Edits to an antibody Fv directed at YurZ

The target was YurZ, an alkylhydroperoxidase/carboxymuconolactone decarboxylase family protein from Actinomycetes: MSVDDAVAALLESVLPGEAPLAETLMRMHSDVQARSGLDDRTYLLVRIAALVAVDAPASSYVVNLTVADELGITADDVRGVLIALAPLVGSARAFSGAEKALSALATARRL

The starting Fv had these heavy and light chains: VH: EVKLVESGGGLVKPGGSLKLSCTASGIIISDSIMSWVRQIPEKRLEWVASIDTEEDIYYPDSVKGRFTISRDNVRNILYLQMSSLRSEDTALYYCARGEFLGYWGQGTLVTVSS VL: DIVMTQAAFSNPVTLGTSASISCRSTKSLLDKYGLFWLYWYLQKPGQSPQLLIYQGFFRFSGVPDRFSSSGSGTDFTLRISRVEAEDVGVYYCAQGLELPITFGGGTKLEIK

In silico complex, binder last:
């Protein structure tokens, strides 16, 4: 049993019923996306900017960028967002956001 | 505006080979996960190959060693080279784009029969 | 491999009423990030499959809001409110949590 398998088994044993909470949260995200009136590409770019601004953890980028492959979001799109944000958030936060966003994009574009 | 058009299907005898093509427009196939999915008429869909943006390639056991997915990034064309074909490979073969298989072509029919 | 199970037919429905289509997986499709790796597709007569719902709950581009989904771990339901004639076809669920990607057998929506 790998370490990753052991961790997954532990989490399932400690947090049974997590699916109802995850369902609730994902339905809230879906509802917000639908109500925003933004097209899907614009919506995703806005969320990337917000994640950078709040210095979100890497897992938040992974969750939000899961659809990036379907929407055709490229590394250039991500860089464009970061360039636009740099004067507002500063270089340290922009670099941290760049690393997390580009890593999450690479994950969404691999099986 | 994404458009995928498959071609190259036809009748082939068991043990034979066939190369399918998928011409893509509205997207750059090297920037996306590309897949082949087949459908036996009026039956289950079956994933048969994927290639991701890192050029990693994946197959199910049913076709591994017999099918090869590849792409020509200059021409923006996805391929499926099929060899050692069997009657159970008879199906409509779809080209699909994205991790969620969000875009599909119309399919090209492959018939493997004596 | 993760097996996806669907009934071959839904109960026939009257136009303008609601329909529900069930799908069951042999393994939970919830990952460690809280994402559900469950997808719904519609294949209309004579057409290729089209994506309706991705990641369990999200409508894909262009999909009307009368399509919605619910579910937990291994049991999932696609709901179609105000069924229209254009909704006729076969509905497939699929999982993307583990390779090989696997599809359910499809559920045919029938109009009374």
């Amino acid at each position: 049993m790998s370490v990753d398998d052991a961790v997954a088994a532990l989490l399932e044993s400690v947090l049974p019923g997590e699916a109802p909470l995850a369902e609730t949260l994902m339905r809230m995200h879906s509802d917000v996306q639908a109500r925003s009136g933004l097209d899907d590409r614009t919506y995703l770019l806005v969320r990337i900017a917000a994640l950078v601004a709040v210095d979100a953890p890497a897992s938040s980028y992974v969750v939000n960028l899961t659809v990036a492959d379907e929407l055709g979001i490229t590394a250039d799109d991500v860089r464009g967002v970061l360039i636009a944000l740099a004067p507002l958030v500063g270089s340290a936060r922009a670099f941290s956001g760049a690393e997390k966003a580009l890593s999450a994009l690479a994950t969404a574009r691999r099986l | 505006e994404v458009k995928l058009v498959e071609s190259g299907g036809g009748l082939v005898k068991p043990g034979g080979s066939l190369k399918l093509s998928c011409t893509a427009s509205g997207i750059i196939i090297s920037d996306s996960i590309m897949s082949w999915v087949r459908q036996i008429p009026e039956k289950r869909l079956e994933w048969v190959a994927s290639i991701d943006t890192e050029e990693d390639i994946y197959y199910p056991d049913s076709v591994k060693g017999r099918f090869t997915i590849s792409r020509d990034n200059v021409r923006n064309i996805l391929y499926l080279q099929m060899s050692s074909l069997r009657s159970e490979d008879t199906a409509l073969y779809y080209c699909a784009r994205g991790e969620f298989l969000g875009y599909w072509g119309q399919g090209t029919l492959v018939t493997v029969s004596s | 491999d993760i097996v996806m199970t669907q009934a071959a037919f839904s109960n026939p429905v009257t136009l303008g009423t609601s329909a529900s289509i069930s799908c069951r997986s042999t393994k939970s499709l919830l990952d460690k990030y809280g994402l559900f790796w469950l997808y719904w597709y519609l294949q209309k007569p004579g057409q290729s499959p089209q994506l309706l719902i991705y990641q369990g709950f999200f409508r894909f581009s262009g999909v009307p809001d009368r399509f919605s989904s619910s579910g937990s771990g291994t049991d999932f339901t696609l709901r179609i409110s105000r069924v229209e004639a254009e909704d006729v076809g076969v509905y497939y669920c699929a999982q993307g949590l583990e390779l090989p990607i696997t599809f359910g057998g499809g559920t045919k929506l029938e109009i009374k």

The site was largely helical. The light chain lay along the target's Ala19 to Ser30 and Ser59 to Val67, while the heavy chain met the acidic pair Asp69 and Glu70 and the C-terminal tail, Arg109 to Leu111. Residues are numbered sequentially along each chain. All structures and outcomes described here were computed, with each design judged at its predicted interface, and none was measured. Each trial edited the incumbent, the best design up to that point, and was compared with it.

In the first trial, heavy-chain Tyr58→Trp + light-chain Phe58→His was computed to be strongly unfavorable. The tyrosine had rested against the target's Leu111, and the phenylalanine against its Met26, His29 and Ser30. The edited Fv could not be placed reliably on the target, so its contacts offered no explanation. The bulk of tryptophan or the polarity of histidine could have been responsible.

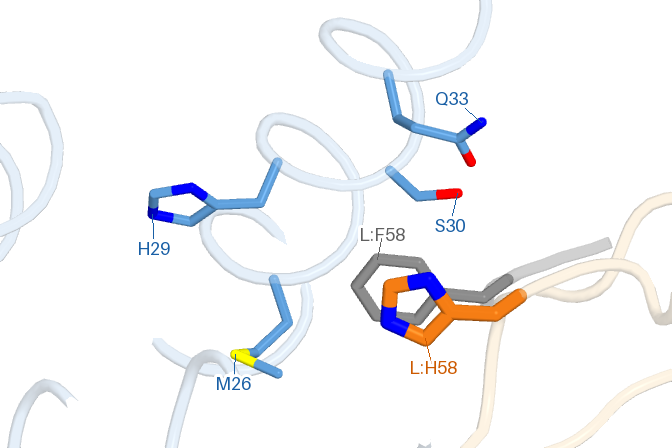
Light-chain Phe58→His beside Met26, His29, Ser30 and Gln33, with the old side chain gray, the new one orange and target residues blue. The close-ups each come from a single predicted structure, whose polar contacts are dashed; the description keeps to bonds found in a majority of the models.

Heavy-chain Thr53→Ser, in CDR-H2, was expected to give a stronger binder and became the incumbent. Serine kept threonine's hydrogen bonding to the backbone of the target's Arg109, as well as its close contact with that residue. The methyl group thus appeared dispensable. The contacts did not explain the gain, since the only other change was the loss of a backbone hydrogen bond from heavy-chain Glu99 to the target's Asp69.

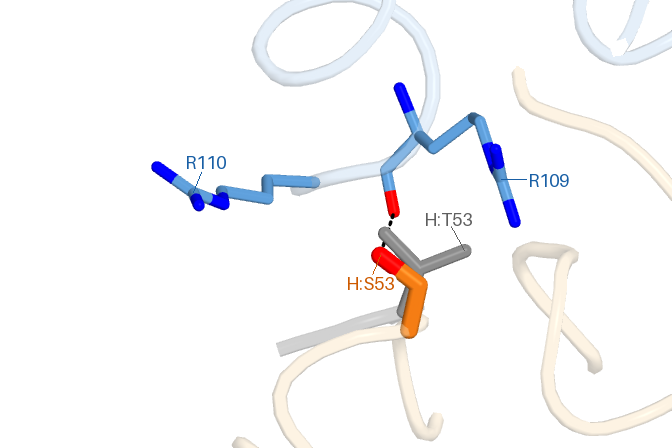
Heavy-chain Thr53→Ser with the target's Arg109 and Arg110.

Heavy-chain Asp56→Asn was computed to be neutral and was not kept. Although this aspartate had paired with the target's Arg110 in the starting model, it had no persistent target contact in the incumbent, and asparagine had none either. Its charge seemed to contribute little in this setting.

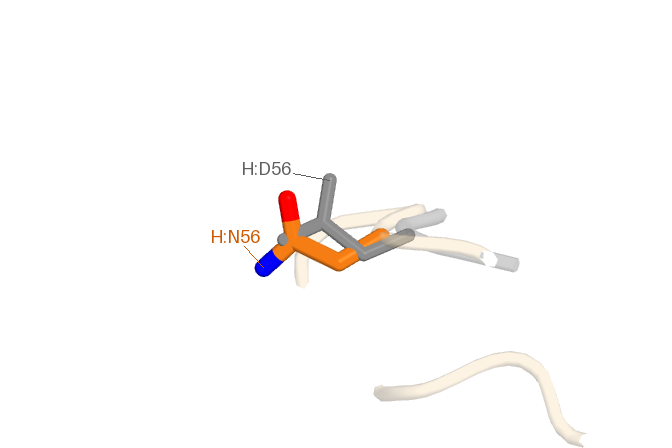
Heavy-chain Asp56→Asn, with no target residue near enough to be drawn.

The next trial, heavy-chain Tyr58→Ala + Glu99→Ala, was computed to be favorable, and both edits were carried forward. Alanine at 58 only grazed the target's Leu111, which also lost its contact with light-chain Leu99. Heavy-chain Ser50 and Asp52 now met that leucine instead, and Asp52 gained a salt bridge to the target's Arg110. In CDR-H3, the backbone of Ala99 bonded to both Asp69 and Glu70 of the target, whereas Glu99 had reached only Glu70. Removing the ring may have let the tail settle against CDR-H2, and removing the carboxylate may have eased repulsion from the acidic pair, but the trial did not separate these effects.

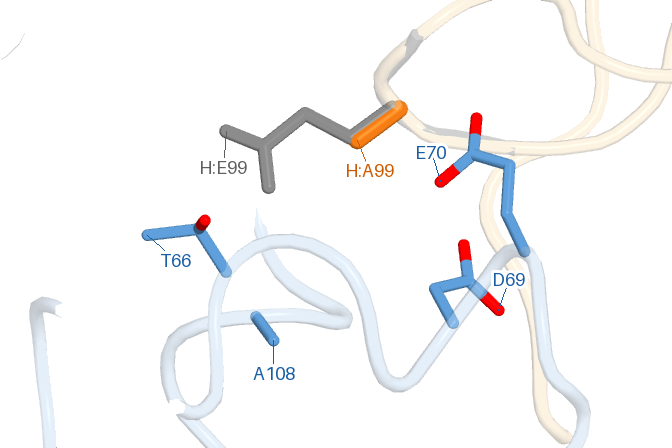
Heavy-chain Glu99→Ala with the target's Thr66, Asp69, Glu70 and Ala108.

With heavy-chain Ser32→Asp + Tyr103→Phe, the Fv was expected to be a weaker binder. Ser32, in CDR-H1, had formed a hydrogen bond with the target's Asp69, and aspartate put a like charge there instead. Heavy-chain Ile33 lost its backbone bond to Asp69, and heavy-chain Arg97 lost its salt bridge to Asp69 and its bond to the Glu70 backbone. Phe103 lay more closely against Glu70 than the tyrosine had. Disruption around Asp69 was the likelier cause, though neither edit was tested alone.

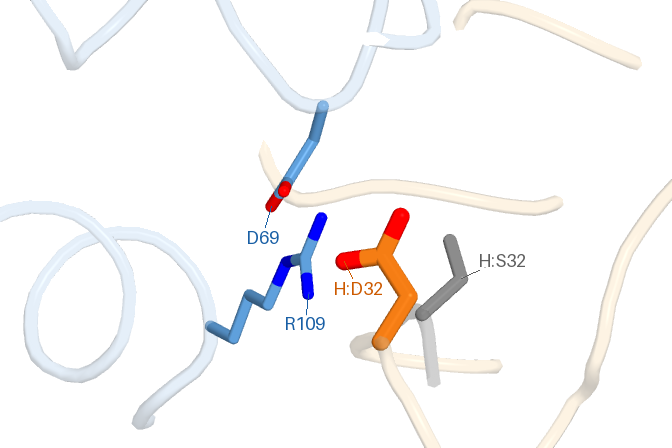
Heavy-chain Ser32→Asp with the target's Asp69 and Arg109.

Heavy-chain Asp31→Lys + Gly98→Lys was computed to be highly unfavorable. The backbone of Asp31 had bonded to the target's Arg109, but Lys31 made no lasting contact. Gly98 had sat at the edge of the acidic pair, yet Lys98 lay against the target's Leu111, and the Fv shifted on the target. Heavy-chain Ser32 and Ile33 lost their bonds to Asp69, and Ser50 lost Leu111. A long side chain at 98 may not have fitted, and a positive charge at 31 may have been repelled by Arg109.

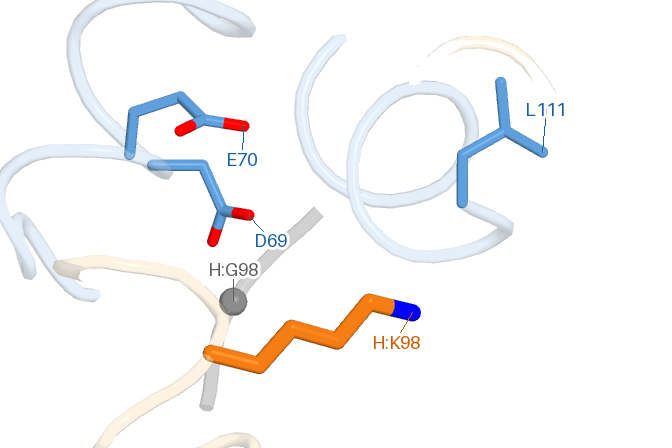
Heavy-chain Gly98→Lys with the target's Asp69, Glu70 and Leu111.

Heavy-chain Asp56→Glu left the predicted binding essentially unchanged and was set aside. In this incumbent, Asp56 formed a salt bridge with the target's Arg110. The longer glutamate merely brushed Leu111, and heavy-chain Asp52 also lost its bridge to Arg110. Together with the asparagine result, this suggested that ion pairing with Arg110 was not decisive.

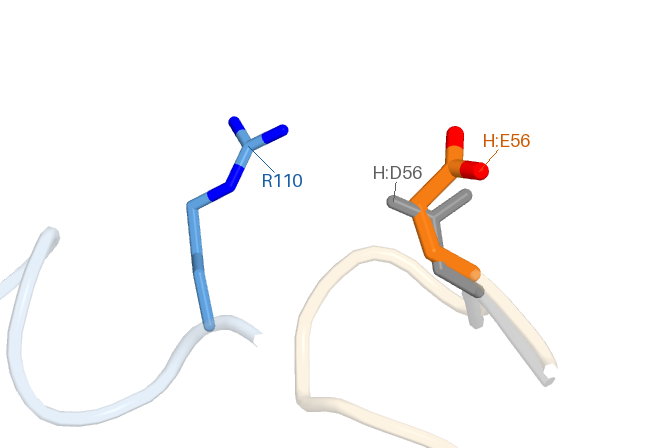
Heavy-chain Asp56→Glu with the target's Arg110.

A much weaker binder was expected from heavy-chain Ile33→Met + light-chain Leu35→Gly. Ile33 had linked two parts of the site, bonding to the target's Asp69 through its backbone while its side chain met Arg109 and Arg110. Leu35 had covered the target's Val63. No dependable model of the complex emerged, so it remained unclear whether the longer, more flexible methionine or the lost hydrophobic contact mattered more.

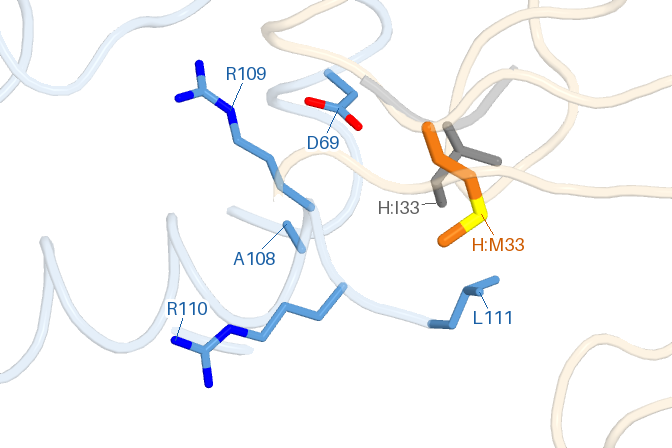
Heavy-chain Ile33→Met with the target's Asp69 and Ala108 to Leu111.

Heavy-chain Gly98→Ala + Ala99→Trp was computed to be very unfavorable. Ala98 pressed against the target's Glu70, which glycine had only skirted. Trp99 gave up the backbone bonds to the acidic pair, instead bonding to the Arg110 backbone and leaning on Leu111. Once again heavy-chain Ser32 and Ile33 lost Asp69, and Ser50 lost Leu111. This part of CDR-H3 probably had little room for added bulk.

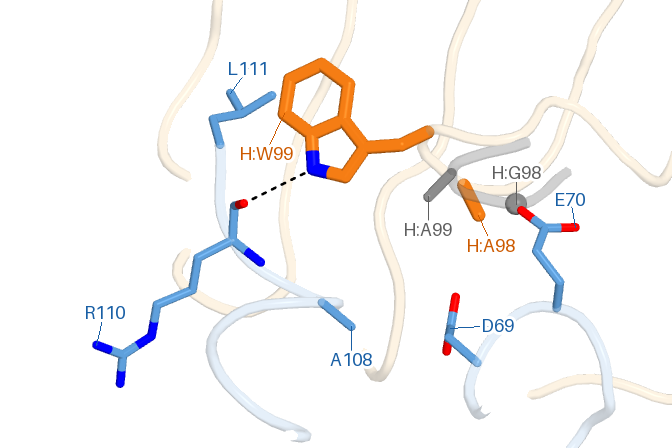
Heavy-chain Gly98→Ala + Ala99→Trp with the target's Asp69, Glu70, Ala108, Arg110 and Leu111.

For light-chain Phe58→Tyr, in CDR-L2, the computed effect was negligible, and the incumbent stood. The ring stayed against the target's Met26 and His29 but no longer met Ser30. In CDR-L1, Leu35 gained contact with the target's Met26, while Leu30 and Phe36 lost Ala22 and Tyr33 lost Val63. The helix apparently accepted either six-membered ring, with no benefit from the hydroxyl.

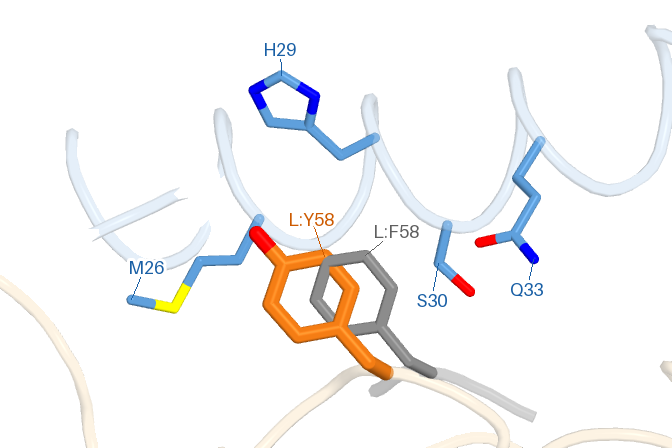
Light-chain Phe58→Tyr with the target's Met26, His29, Ser30 and Gln33.

Heavy-chain Ile33→Val + light-chain Gly56→Ala was expected to yield a stronger binder, and this pair entered the incumbent. Valine retained the backbone bond to the target's Asp69 and the contact with Arg109, while no longer touching Arg110. Light-chain position 56 had no regular target contact before or after. A shorter branched side chain may have suited the tail, or alanine may have stiffened CDR-L2, but the contacts did not settle the matter.

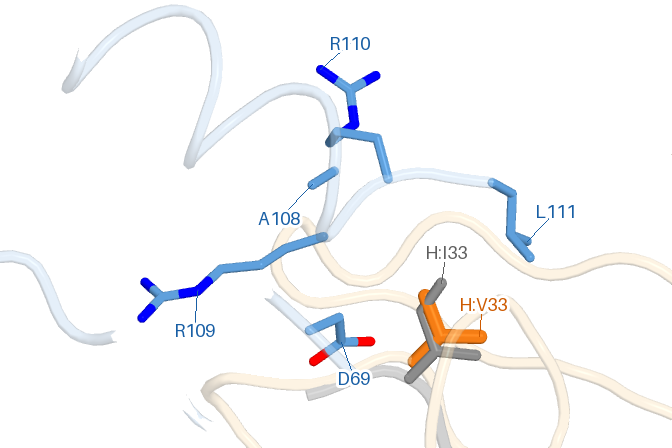
Heavy-chain Ile33→Val with the target's Asp69 and Ala108 to Leu111.

Heavy-chain Asp52→Asn + Glu55→Gly was computed to make little difference and was not adopted. Asp52 had formed a salt bridge with the target's Arg110 and a hydrogen bond with the Leu111 backbone. Asparagine stayed against Leu111 but bonded to the Arg109 backbone, which heavy-chain Ser53 released. Heavy-chain Glu54 lost Arg110, and light-chain Gln55 gained a bond to the target's Thr66. Heavy-chain position 55 stayed clear of the target. The tail seemed to tolerate an alternative arrangement of polar contacts.

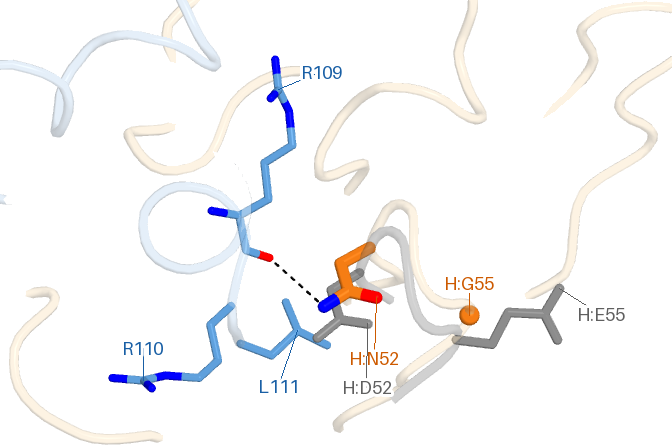
Heavy-chain Asp52→Asn + Glu55→Gly with the target's Arg109, Arg110 and Leu111.

Heavy-chain Ser32→Met + Asp52→Leu was expected to produce a far weaker binder. Met32 lost serine's bond to the target's Asp69 and found no stable replacement. Leu52 lay against Arg109 and Leu111 but could not reproduce aspartate's polar bonds. Heavy-chain Val33 left Asp69 and Arg109 for Leu111, and Ser50 lost Leu111. New contacts from heavy-chain Asp56 to Leu111 and light-chain Leu35 to Thr66 evidently did not make up for the missing hydrogen bonds.

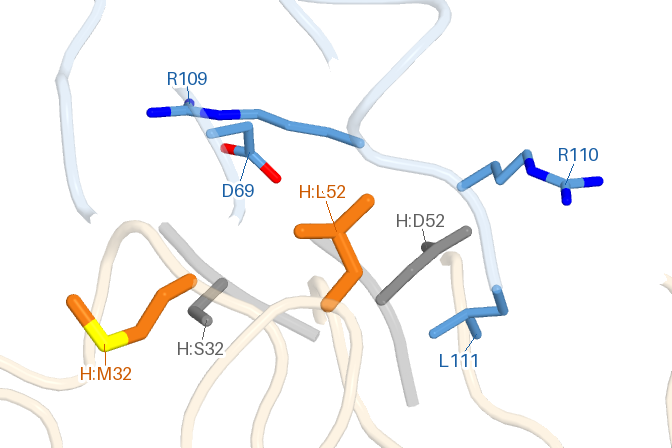
Heavy-chain Ser32→Met + Asp52→Leu with the target's Asp69, Arg109, Arg110 and Leu111.

Heavy-chain Ser32→Tyr was computed to be unfavorable. The ring lay over the target's Asp69 and Gly72 in place of serine's hydrogen bond. Heavy-chain Val33 lost its backbone bond to Asp69, and light-chain Ser61 lost its backbone bond to the target's Asp40. Acidic, aliphatic and aromatic replacements had all been accompanied by loss of the bond from position 33, suggesting that the small serine let CDR-H1 approach Asp69 closely.

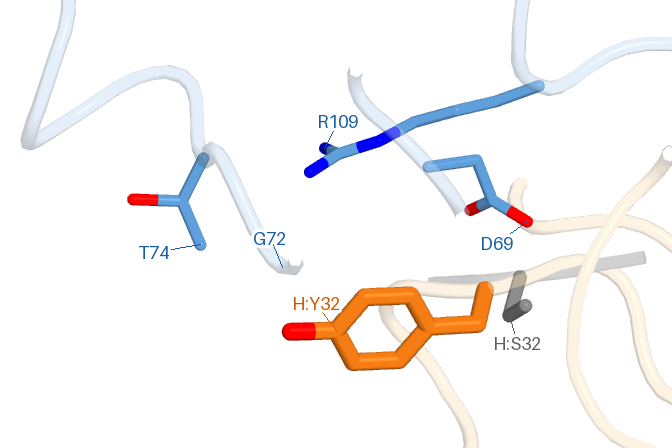
Heavy-chain Ser32→Tyr with the target's Asp69, Gly72, Thr74 and Arg109.

Light-chain Gly34→Ala, in CDR-L1, was computed to be neutral and was not retained. Both residues made only glancing contact with the target's Ala22 and Met26, so the methyl group appeared to fit without adding useful burial.

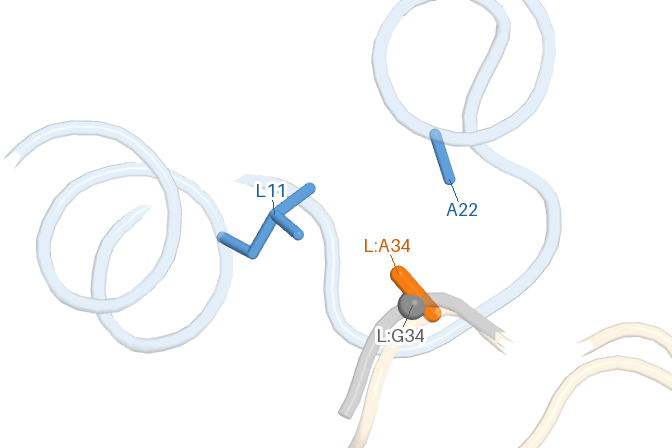
Light-chain Gly34→Ala with the target's Leu11 and Ala22.

The best design overall carried heavy-chain Ile33→Val + Thr53→Ser + Tyr58→Ala + Glu99→Ala and light-chain Gly56→Ala. It was expected to be a much stronger binder than the starting Fv, although its interface was predicted with only moderate confidence.

Its sequences were: VH: EVKLVESGGGLVKPGGSLKLSCTASGIIISDSVMSWVRQIPEKRLEWVASIDSEEDIAYPDSVKGRFTISRDNVRNILYLQMSSLRSEDTALYYCARGAFLGYWGQGTLVTVSS VL: DIVMTQAAFSNPVTLGTSASISCRSTKSLLDKYGLFWLYWYLQKPGQSPQLLIYQAFFRFSGVPDRFSSSGSGTDFTLRISRVEAEDVGVYYCAQGLELPITFGGGTKLEIK

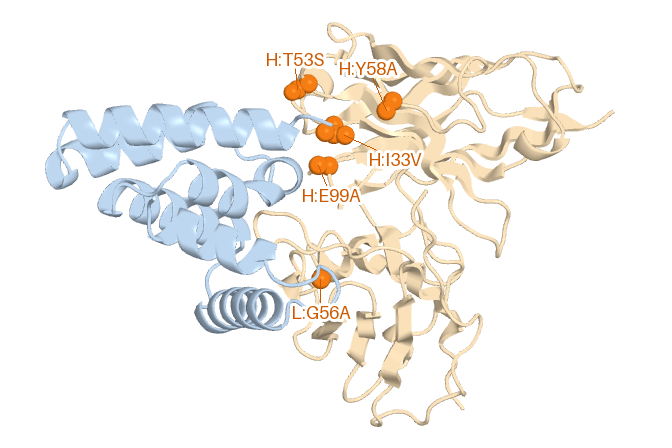
The final complex, with the target pale blue, the Fv pale orange and side chains that differ from the start as orange spheres.

The predictions favored a close fit around the target's Asp69 and Glu70, made by heavy-chain Ser32, Arg97 and the backbones of residues 33 and 99 to 102. Small side chains suited this region: serine at 32, valine at 33, glycine at 98 and alanine at 99, although only Ser32 was probed alone. The target's tail was best served by heavy-chain Ser53, a small polar residue at 52 and, apparently, alanine at 58, with position 56 accepting modest changes. Along the helices, the best design kept hydrophobic and aromatic side chains, including heavy-chain Phe100 and light-chain Leu30, Tyr33, Leu35, Phe36, Phe57 and Phe58, the last interchangeable with tyrosine. The predictions argued against extra acidic side chains next to Asp69 and Glu70, bulk at heavy-chain 32, 98 or 99, and trading the hydrogen bonds around Asp69 for nonpolar contacts.